Q: What surface does the binder cover on this target, a YbaK/aminoacyl-tRNA synthetase-associated domain-containing protein from Pseudomonadota?

Target sequence: MAADVFDQLVALLNDAKAKFRVIEHEAEGRSEAISAIRGNRPDQAAKAMVLDVRGGGAGKRHVLAILPGNRKLDFTAVANLFEARKCGFASPDTAQELTGCVMGSVPPFSLNPALAIVVEEDLLGNDTLFFNAGRLDRSMELDTKDWLAVARPRIAKIAA

Starting minibinder: QQELTPEQRELARREMREELRPFVPPEKQEILVRKLMELFVRDVRRKGEPHTEDRIEDEAAFAVAKYLEPKYQ

A model of the two together, with the target as the first chain:
């Protein structure tokens, strides 16, 4: 039985004594639209995308890429970071299997050891981050330092 | 200007079909491949770089990923 990802995150963040708050809203998964609903700047949004990196020295791997909501991925940079030849989106089915989340609700945490996590360094210029927390109608605002301590991402330049 | 050969064009199309398959209904795949190929050929001409088969497959895959990104948001 898969536990509710939102409930897992609340427990995880409470256990870490992280500074966060929950934001309830209408269902919305698109980064620009949800930032308007939450009232945050788009560059404060931690947009999480499940990627498929393949070939070269990487074999086949899955990556959770985290970047500012108003930025686009540099797919070549991600491929290079993992010594892969190709990088693209994981299929919706694969993303759901890896994360337990529907598209648009994936939080910036890897709760699955098979899913590597990397963050665009520019996101770390924000004091707090906003993201959908495992549900399309639930978001969180989380202290960036606390996010780093809990999520422990690899930090790189992955935004175009 | 560098021009893709007919074989190189088909290689790019095949890669684009493979990358689109999980995201796009079969009836829409060929329209999207045609559109992406027009942009791809234009970019090849503009850049003027020599091409290997591996490079063409990689660039075709990246072209599809870039197309899909706004729809993933």
């Amino acid at each position: 039985m898969a536990a509710d990802v939102f409930d897992q995150l609340v427990a995880l963040l409470n256990d870490a004594k992280a500074k966060f708050r929950v934001i309830e809203h209408e269902a919305e998964g698109r980064s620009e639209a949800i930032s308007a609903i939450r009232g945050n700047r788009p560059d404060q949004a931690a947009k999480a995308m499940v990627l498929d990196v393949r070939g070269g020295g990487a074999g086949k791997r899955h990556v959770l890429a985290i970047l500012p909501g108003n930025r686009k991925l540099d797919f070549t940079a991600v491929a290079n970071l993992f010594e892969a030849r190709k990088c693209g989106f994981a299929s919706p089915d694969t993303a759901q299997e890896l994360t337990g989340c529907v598209m648009g609700s994936v939080p910036p945490f890897s709760l699955n050891p098979a899913l590597a996590i990397v963050v665009e360094e520019d996101l770390l210029g924000n004091d707090t981050l906003f993201f959908n927390a495992g549900r399309l109608d639930r978001s969180m605002e989380l202290d960036t330092k606390d996010w780093l301590a809990v999520a422990r991402p690899r930090i790189a330049k992955i935004a175009a | 200007q560098q021009e893709l050969t007919p074989e190189q064009r088909e290689l790019a199309r095949r890669e684009m079909r493979e990358e689109l398959r999980p995201f796009v209904p079969p009836e829409k795949q060929e329209i999207l491949v045609r559109k992406l190929m027009e942009l791809f050929v234009r970019d090849v001409r503009r850049k003027g770089e020599p091409h290997t088969e591996d490079r063409i497959e990689d660039e075709a895959a990246f072209a599809v990923a870039k197309y899909l990104e706004p729809k993933y948001q």

A: It covers a patch of strands, loops and helix. The target's Arg54, Arg85 and Lys86 offer positive charge, while Met49, Phe75, Phe89 and Met103 offer nonpolar surface. The binder meets them with its first helix, the loop after it, its third helix and its tail. All structures and binding effects described here are computed predictions, not measurements.

Q: What happens on changing the binder's proline 70 to alanine?

A: The mutant ranks lower than the start, which is kept. Pro70, in the third helix, has no steady target contact, and the mutant has no reliable docked structure. Alanine usually suits a helix better, so neither that rule nor the contacts explain the result.

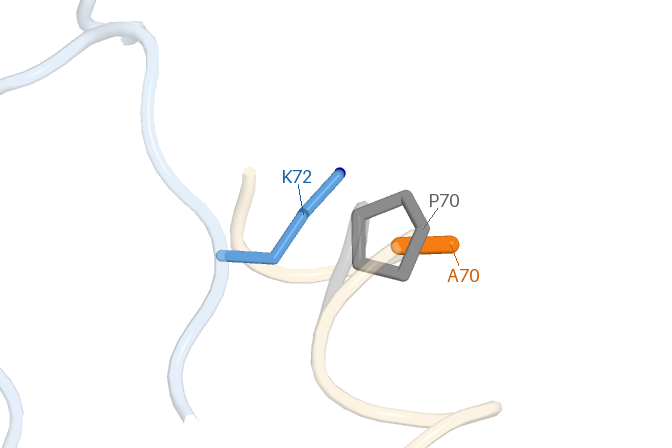
Proline 70 to alanine near the target's Lys72, with the old side chain gray, the new one orange and target residues blue. Each close-up shows one of several predicted models, with close polar atoms joined by dashes; a bond that most other predictions lack is treated as absent in the text.

Q: And glutamate 15 to aspartate, proline 22 to glutamate and tyrosine 72 to lysine?

A: Predicted affinity is far lower, so the start stays. Glu15, in the first helix, forms a salt bridge with the target's Lys86, and the loop residue Pro22 grazes Ser91 and Pro92. Tyr72, late in the third helix, lies against Phe89 and Met103 and hydrogen-bonds to Ala90's backbone. A shorter acid or a charge beside nonpolar groups could be costly, but the mutant's placement is too uncertain to tell.

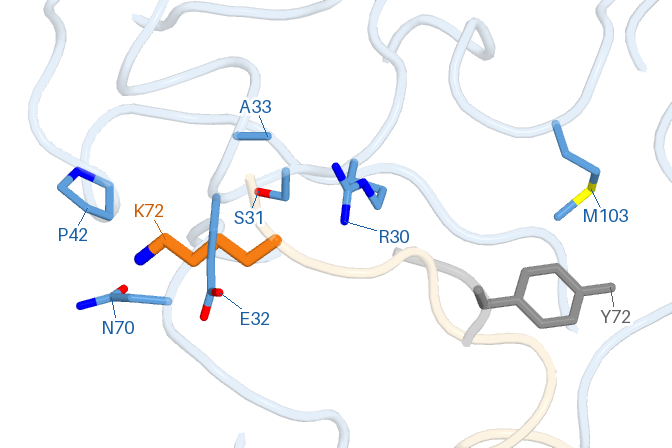
Tyrosine 72 to lysine, with target residues including Arg30, Ser31 and Met103.

Q: What about phenylalanine 23 to asparagine, phenylalanine 62 to leucine and tyrosine 72 to phenylalanine?

A: The calculation strongly disfavors them, and they are dropped. The binder's loop residue Phe23 rests on the target from Phe89 to Pro92, and Phe62, in the third helix, covers Phe75, Thr76, Ala79, Lys86 and Cys87. The swaps remove both rings and the hydroxyl of Tyr72. No dependable complex emerges, and the blame cannot be divided.

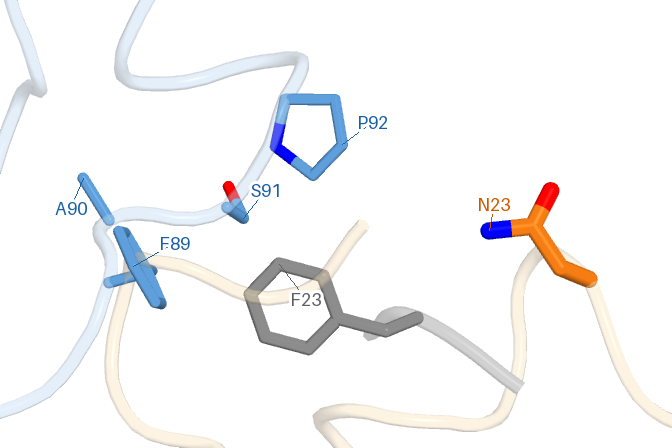
Phenylalanine 23 to asparagine beside the target's Phe89, Ala90, Ser91 and Pro92.

Q: How do phenylalanine 62 to tyrosine and lysine 66 to asparagine fare?

A: The pair is predicted to bind worse and is not kept. Both third-helix residues originally touch the target's Phi75-bearing helix. Tyrosine needs room for an added hydroxyl, and asparagine lacks the long carbon chain that lysine can lay against Phe75. Either might matter, though the new contacts are uncertain.

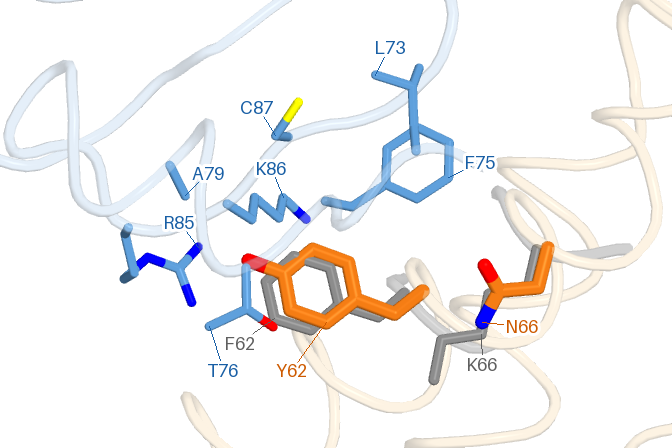
Phenylalanine 62 to tyrosine and lysine 66 to asparagine near the target's Phe75, Thr76 and Lys86.

Q: Suppose we change leucine 68 to tryptophan, glutamate 69 to tyrosine and glutamine 73 to tyrosine?

A: That mutant ranks far below the start. In the third helix, Leu68 touches the target's Phe89, while Glu69 nestles among Met49, Lys72, Leu73, Phe75 and Phe89 and hydrogen-bonds to Leu73's backbone. The terminal Gln73 meets Lys47. Three large rings may crowd this area, and Glu69's acidic group is gone, but no credible arrangement is available to check.

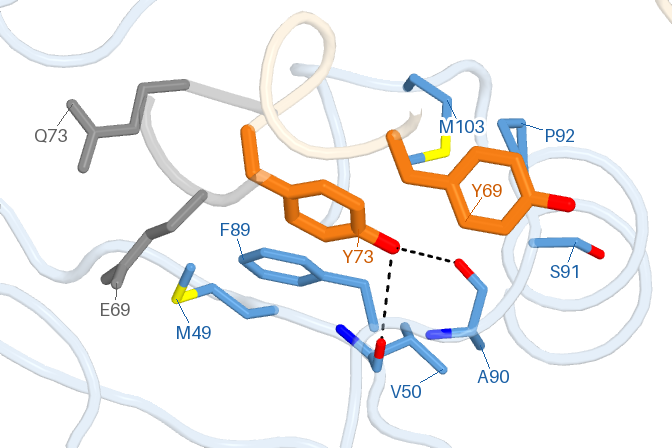
Glutamine 73 to tyrosine and glutamate 69 to tyrosine, with the target's Met49, Phe89 and Met103.

Q: What comes of glutamate 19 to aspartate with aspartate 58 to glutamate?

A: Predicted affinity is higher, making this the best design so far. Both acids keep their salt bridges: position 19, in the first helix, with the target's Arg54, and position 58, in the third, with Arg85. The binder's Glu15 gains a bridge to Arg54 and leans on Lys86, while Phe23 loses touch with Ala90. Adjusting the acids' lengths may improve their fit to the basic patch, though neither swap is tested alone.

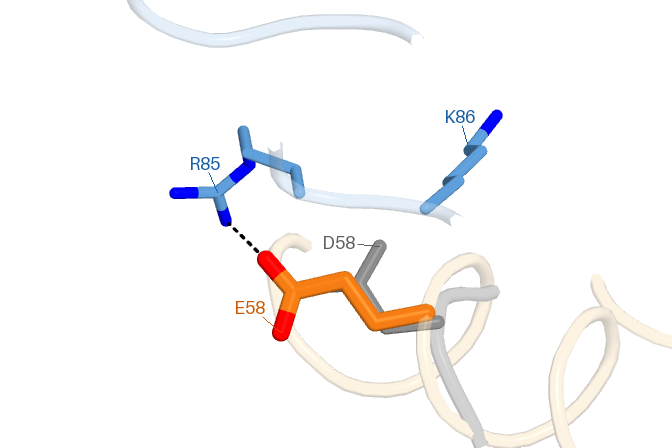
Aspartate 58 to glutamate beside the target's Arg85 and Lys86.

Q: And phenylalanine 62 to asparagine alone?

A: It is predicted to be helpful and is carried forward. The ring's broad contact with the target around Phe75 gives way to a hydrogen bond with Thr76, and the binder's Glu58 loses its salt bridge to Arg85. A small polar group with a matching partner apparently suits this spot better than a large ring, despite touching less.

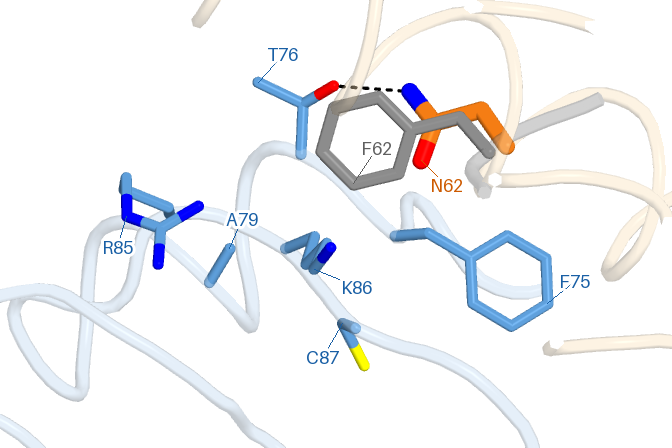
Phenylalanine 62 to asparagine, with the target's Phe75, Thr76 and Lys86.

Q: What about lysine 28 to glutamate, proline 70 to alanine and glutamine 73 to phenylalanine?

A: The calculation favors this mutant, which becomes the best design so far. Gln73, by now only brushing the target's Met103 and Gly104, becomes a ring seated against Met49, Phe89 and Met103. Ala70 lightly touches Lys72, and position 28, in the second helix, has no lasting contact either way. The new hydrophobic packing is the likeliest cause, especially as Ala70 alone ranks lower in the starting design, but that remains an inference.

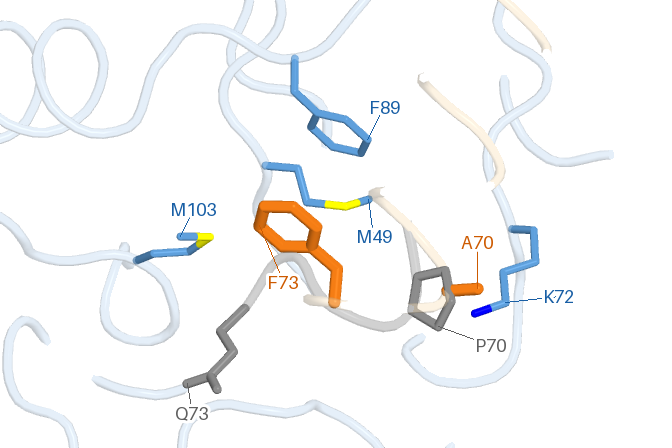
Glutamine 73 to phenylalanine and proline 70 to alanine, with the target's Met49, Lys72, Phe89 and Met103.

Q: How about aspartate 43 to alanine with aspartate 54 to asparagine?

A: This ranks lower than the best design so far and is set aside. Position 43, in the second helix, makes no steady contact before or after. Position 54, in the third, still touches the target's Arg85 but loses its salt bridge, and the binder's Tyr72 slips off Met103. The lost charges may contribute, but their effects cannot be separated.

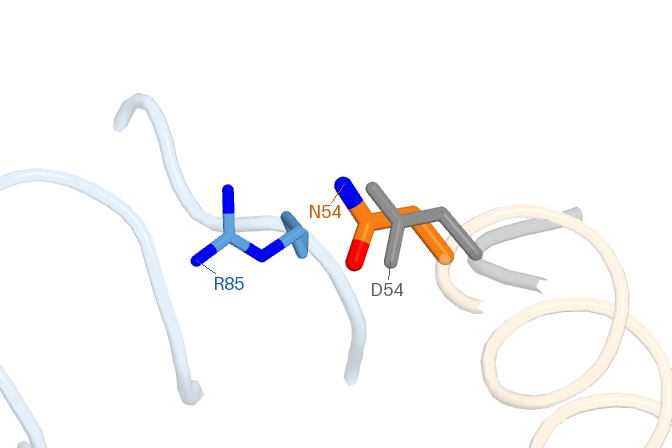
Aspartate 54 to asparagine next to the target's Arg85.

Q: What does glutamate 15 to tyrosine do?

A: It is predicted to be very harmful and is discarded. The binder's Glu15 bridges the target's Arg54 and Lys86, and with tyrosine the model finds no convincing placement. Since this is a lone swap, the position clearly matters to the prediction, probably because a bulky neutral ring cannot replace an acid between two positive groups.

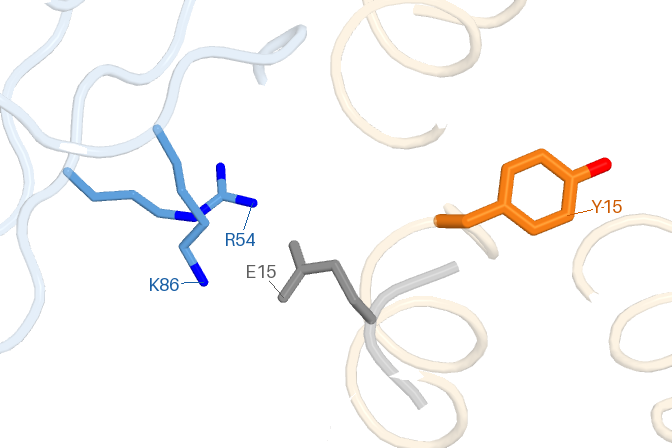
Glutamate 15 to tyrosine, with the target's Arg54 and Lys86.

Q: And proline 6 to aspartate, aspartate 54 to asparagine and tyrosine 72 to leucine?

A: The rank is about the same, so the best design so far stands. Position 6, in the first helix, stays clear of the target. Asn54 trades the salt bridge with Arg85 for a hydrogen bond, and Leu72 rests on Met103 as tyrosine does. Each replacement plausibly does enough of the old job.

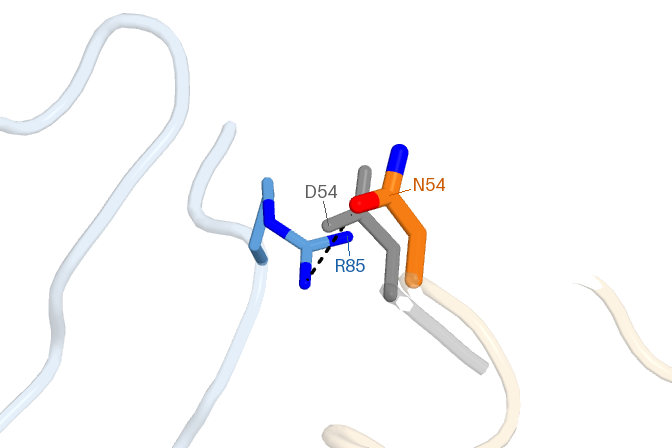
Aspartate 54 to asparagine beside the target's Arg85.

Q: What follows from glutamate 58 to threonine with glutamate 69 to tryptophan?

A: The mutant is predicted to bind far worse and is not retained. In the best design so far, Glu58 hydrogen-bonds to the target's Thr76, and Glu69 bonds to Leu73's backbone amid Lys72, Phe75 and Phe89. Threonine may fall short, and tryptophan may not fit. With no trustworthy complex, both remain guesses.

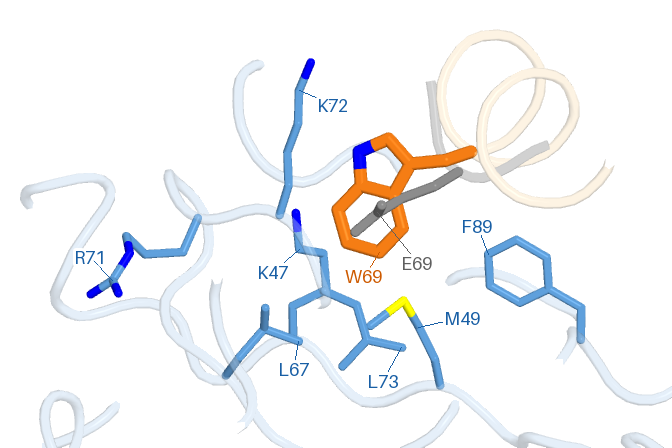
Glutamate 69 to tryptophan, with the target's Met49, Lys72, Leu73 and Phe89.

Q: What about glutamate 15 to arginine, phenylalanine 23 to leucine and alanine 65 to glutamate?

A: Together they rank far lower and are left behind. The binder's position 15 turns positive where it faces Arg54 and Lys86, and position 23 loses the ring lying on Phe89, Ser91, Pro92 and Met103. Ala65, in the third helix, becomes larger and charged where it fits against Phe75 and Phe89. Any of these could explain why the docking becomes uncertain.

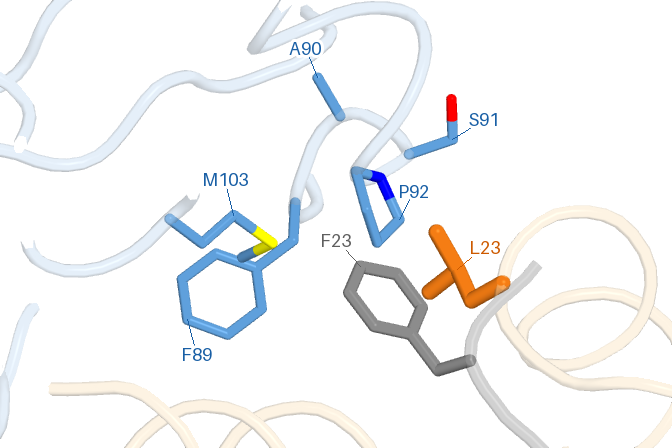
Phenylalanine 23 to leucine, with the target's Phe89, Ser91, Pro92 and Met103.

Q: And arginine 45 to leucine, aspartate 54 to asparagine and tyrosine 72 to leucine?

A: The set is predicted to be harmless but brings no real gain, so it is not adopted. Position 45, in the second helix, has no steady contact in either form. Asn54 again hydrogen-bonds to the target's Arg85, and Leu72 keeps the contact with Met103. The binder's Lys71 adds a backbone hydrogen bond to Arg30, without lifting the rank.

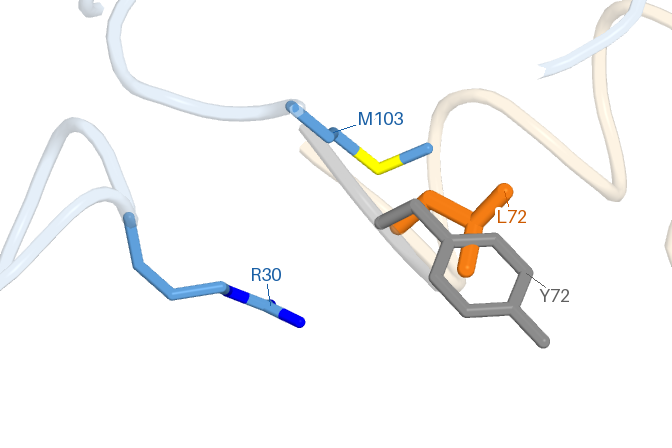
Tyrosine 72 to leucine near the target's Arg30 and Met103.

Q: How do glutamate 15 to isoleucine, phenylalanine 23 to isoleucine and phenylalanine 73 to arginine turn out?

A: Predicted affinity is much lower, and none is kept. The binder gives up the acid pairing with Arg54 and Lys86, the ring beside Pro92, and the ring against Met49, Phe89 and Met103. Charge pairing and hydrophobic packing probably both suffer, although the mutant cannot be placed with any certainty.

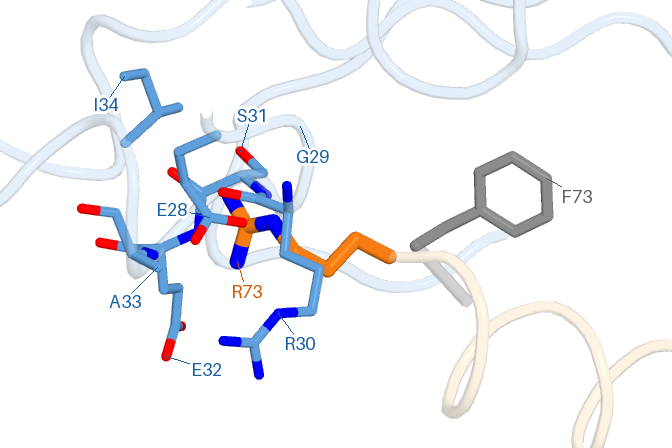
Phenylalanine 73 to arginine, with the target's stretch from Glu28 to Ile34.

Q: What about proline 22 to valine, glutamate 57 to aspartate and glutamate 58 to glutamine?

A: The calculation disfavors them, leaving the best design so far unchanged. Val22 touches the target's Ser91 as proline does. In the third helix, Asp57 turns a glancing contact into a salt bridge with Arg85, while Gln58 leaves Thr76 for Lys86 and Cys87's backbone. Asp19 gains a bridge to Lys86, and Glu69 picks up Lys47 and Met49. However, Glu15 and Asp19 both lose Arg54, and Lys66 leaves Phe75, which may outweigh those gains.

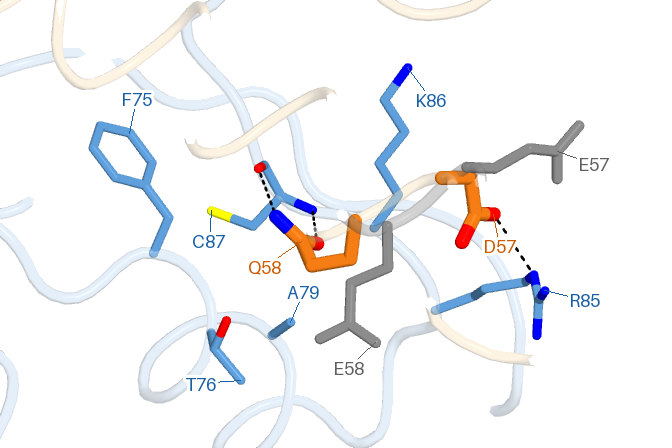
Glutamate 58 to glutamine and glutamate 57 to aspartate near the target's Thr76, Arg85 and Lys86.

Q: And glutamate 38 to proline, aspartate 54 to asparagine and tyrosine 72 to leucine?

A: This mutant ranks higher and is kept. Asn54 touches the target's Arg85 without a salt bridge, and Leu72 stays on Met103. The backbones of the binder's Lys71 and Phe73 gain hydrogen bonds to Arg30 and Ser31. Since the swaps at 54 and 72 give no gain in other combinations, Pro38 may make the difference. It sits in the second helix and, like the glutamate, has no steady target contact, so any effect is presumably indirect.

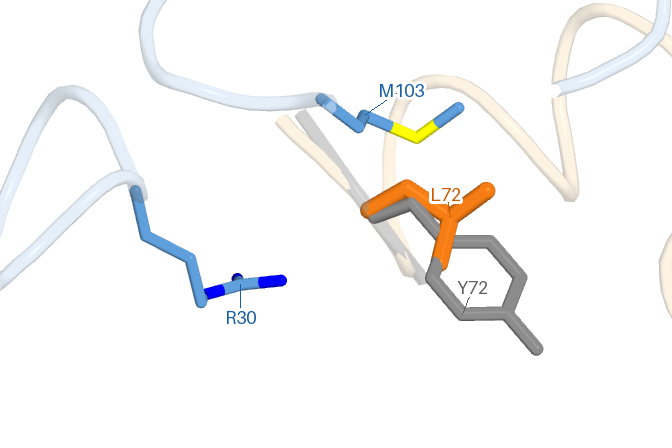
Tyrosine 72 to leucine, with the target's Arg30 and Met103.

Q: Which design is best overall?

A: That last mutant, which ranks far above the start and has a confidently predicted interface. It carries Asp19, Glu28, Pro38, Asn54, Glu58, Asn62, Ala70, Leu72 and Phe73.

Final sequence: QQELTPEQRELARREMREDLRPFVPPEEQEILVRKLMPLFVRDVRRKGEPHTENRIEEEAANAVAKYLEAKLF

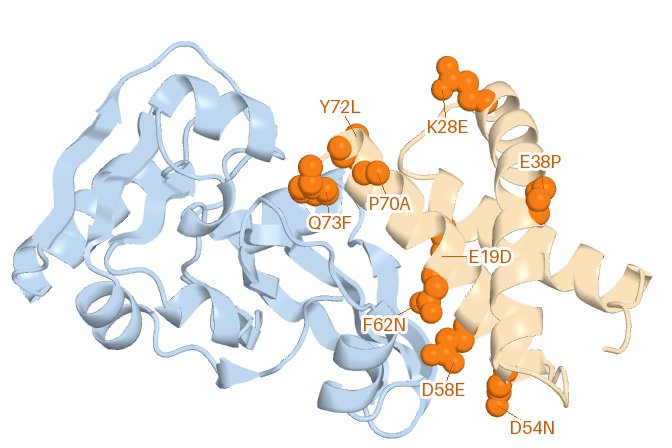
The whole final complex, with the target pale blue, the binder pale orange and side chains differing from the start as orange spheres.

Q: So what does this target want from a binder?

A: The predictions favor acids facing its basic patch: Glu15 with Lys86, Asp19 with Arg54, and Glu57 with Arg85, while a neutral amide is tolerated at binder position 54. The target's Thr76 suits hydrogen-bonding partners, here Glu58 and Asn62, with asparagine at 62 preferred to phenylalanine.

On the nonpolar surface, the favored design sets Phe23 against Phe89 and Pro92, Phe73 against Met49, Phe89 and Met103, and Leu72 against Met103. A small Ala65 fits beside Phe75 and Phe89, and Glu69 reaches Leu73's backbone.

The clearest swap to avoid is Glu15 to tyrosine. The calculation also disfavors every mutant that removes the ring at 23, puts a ring at 69, or places a charge at 65, 72 or 73, though those warnings all come from combined swaps.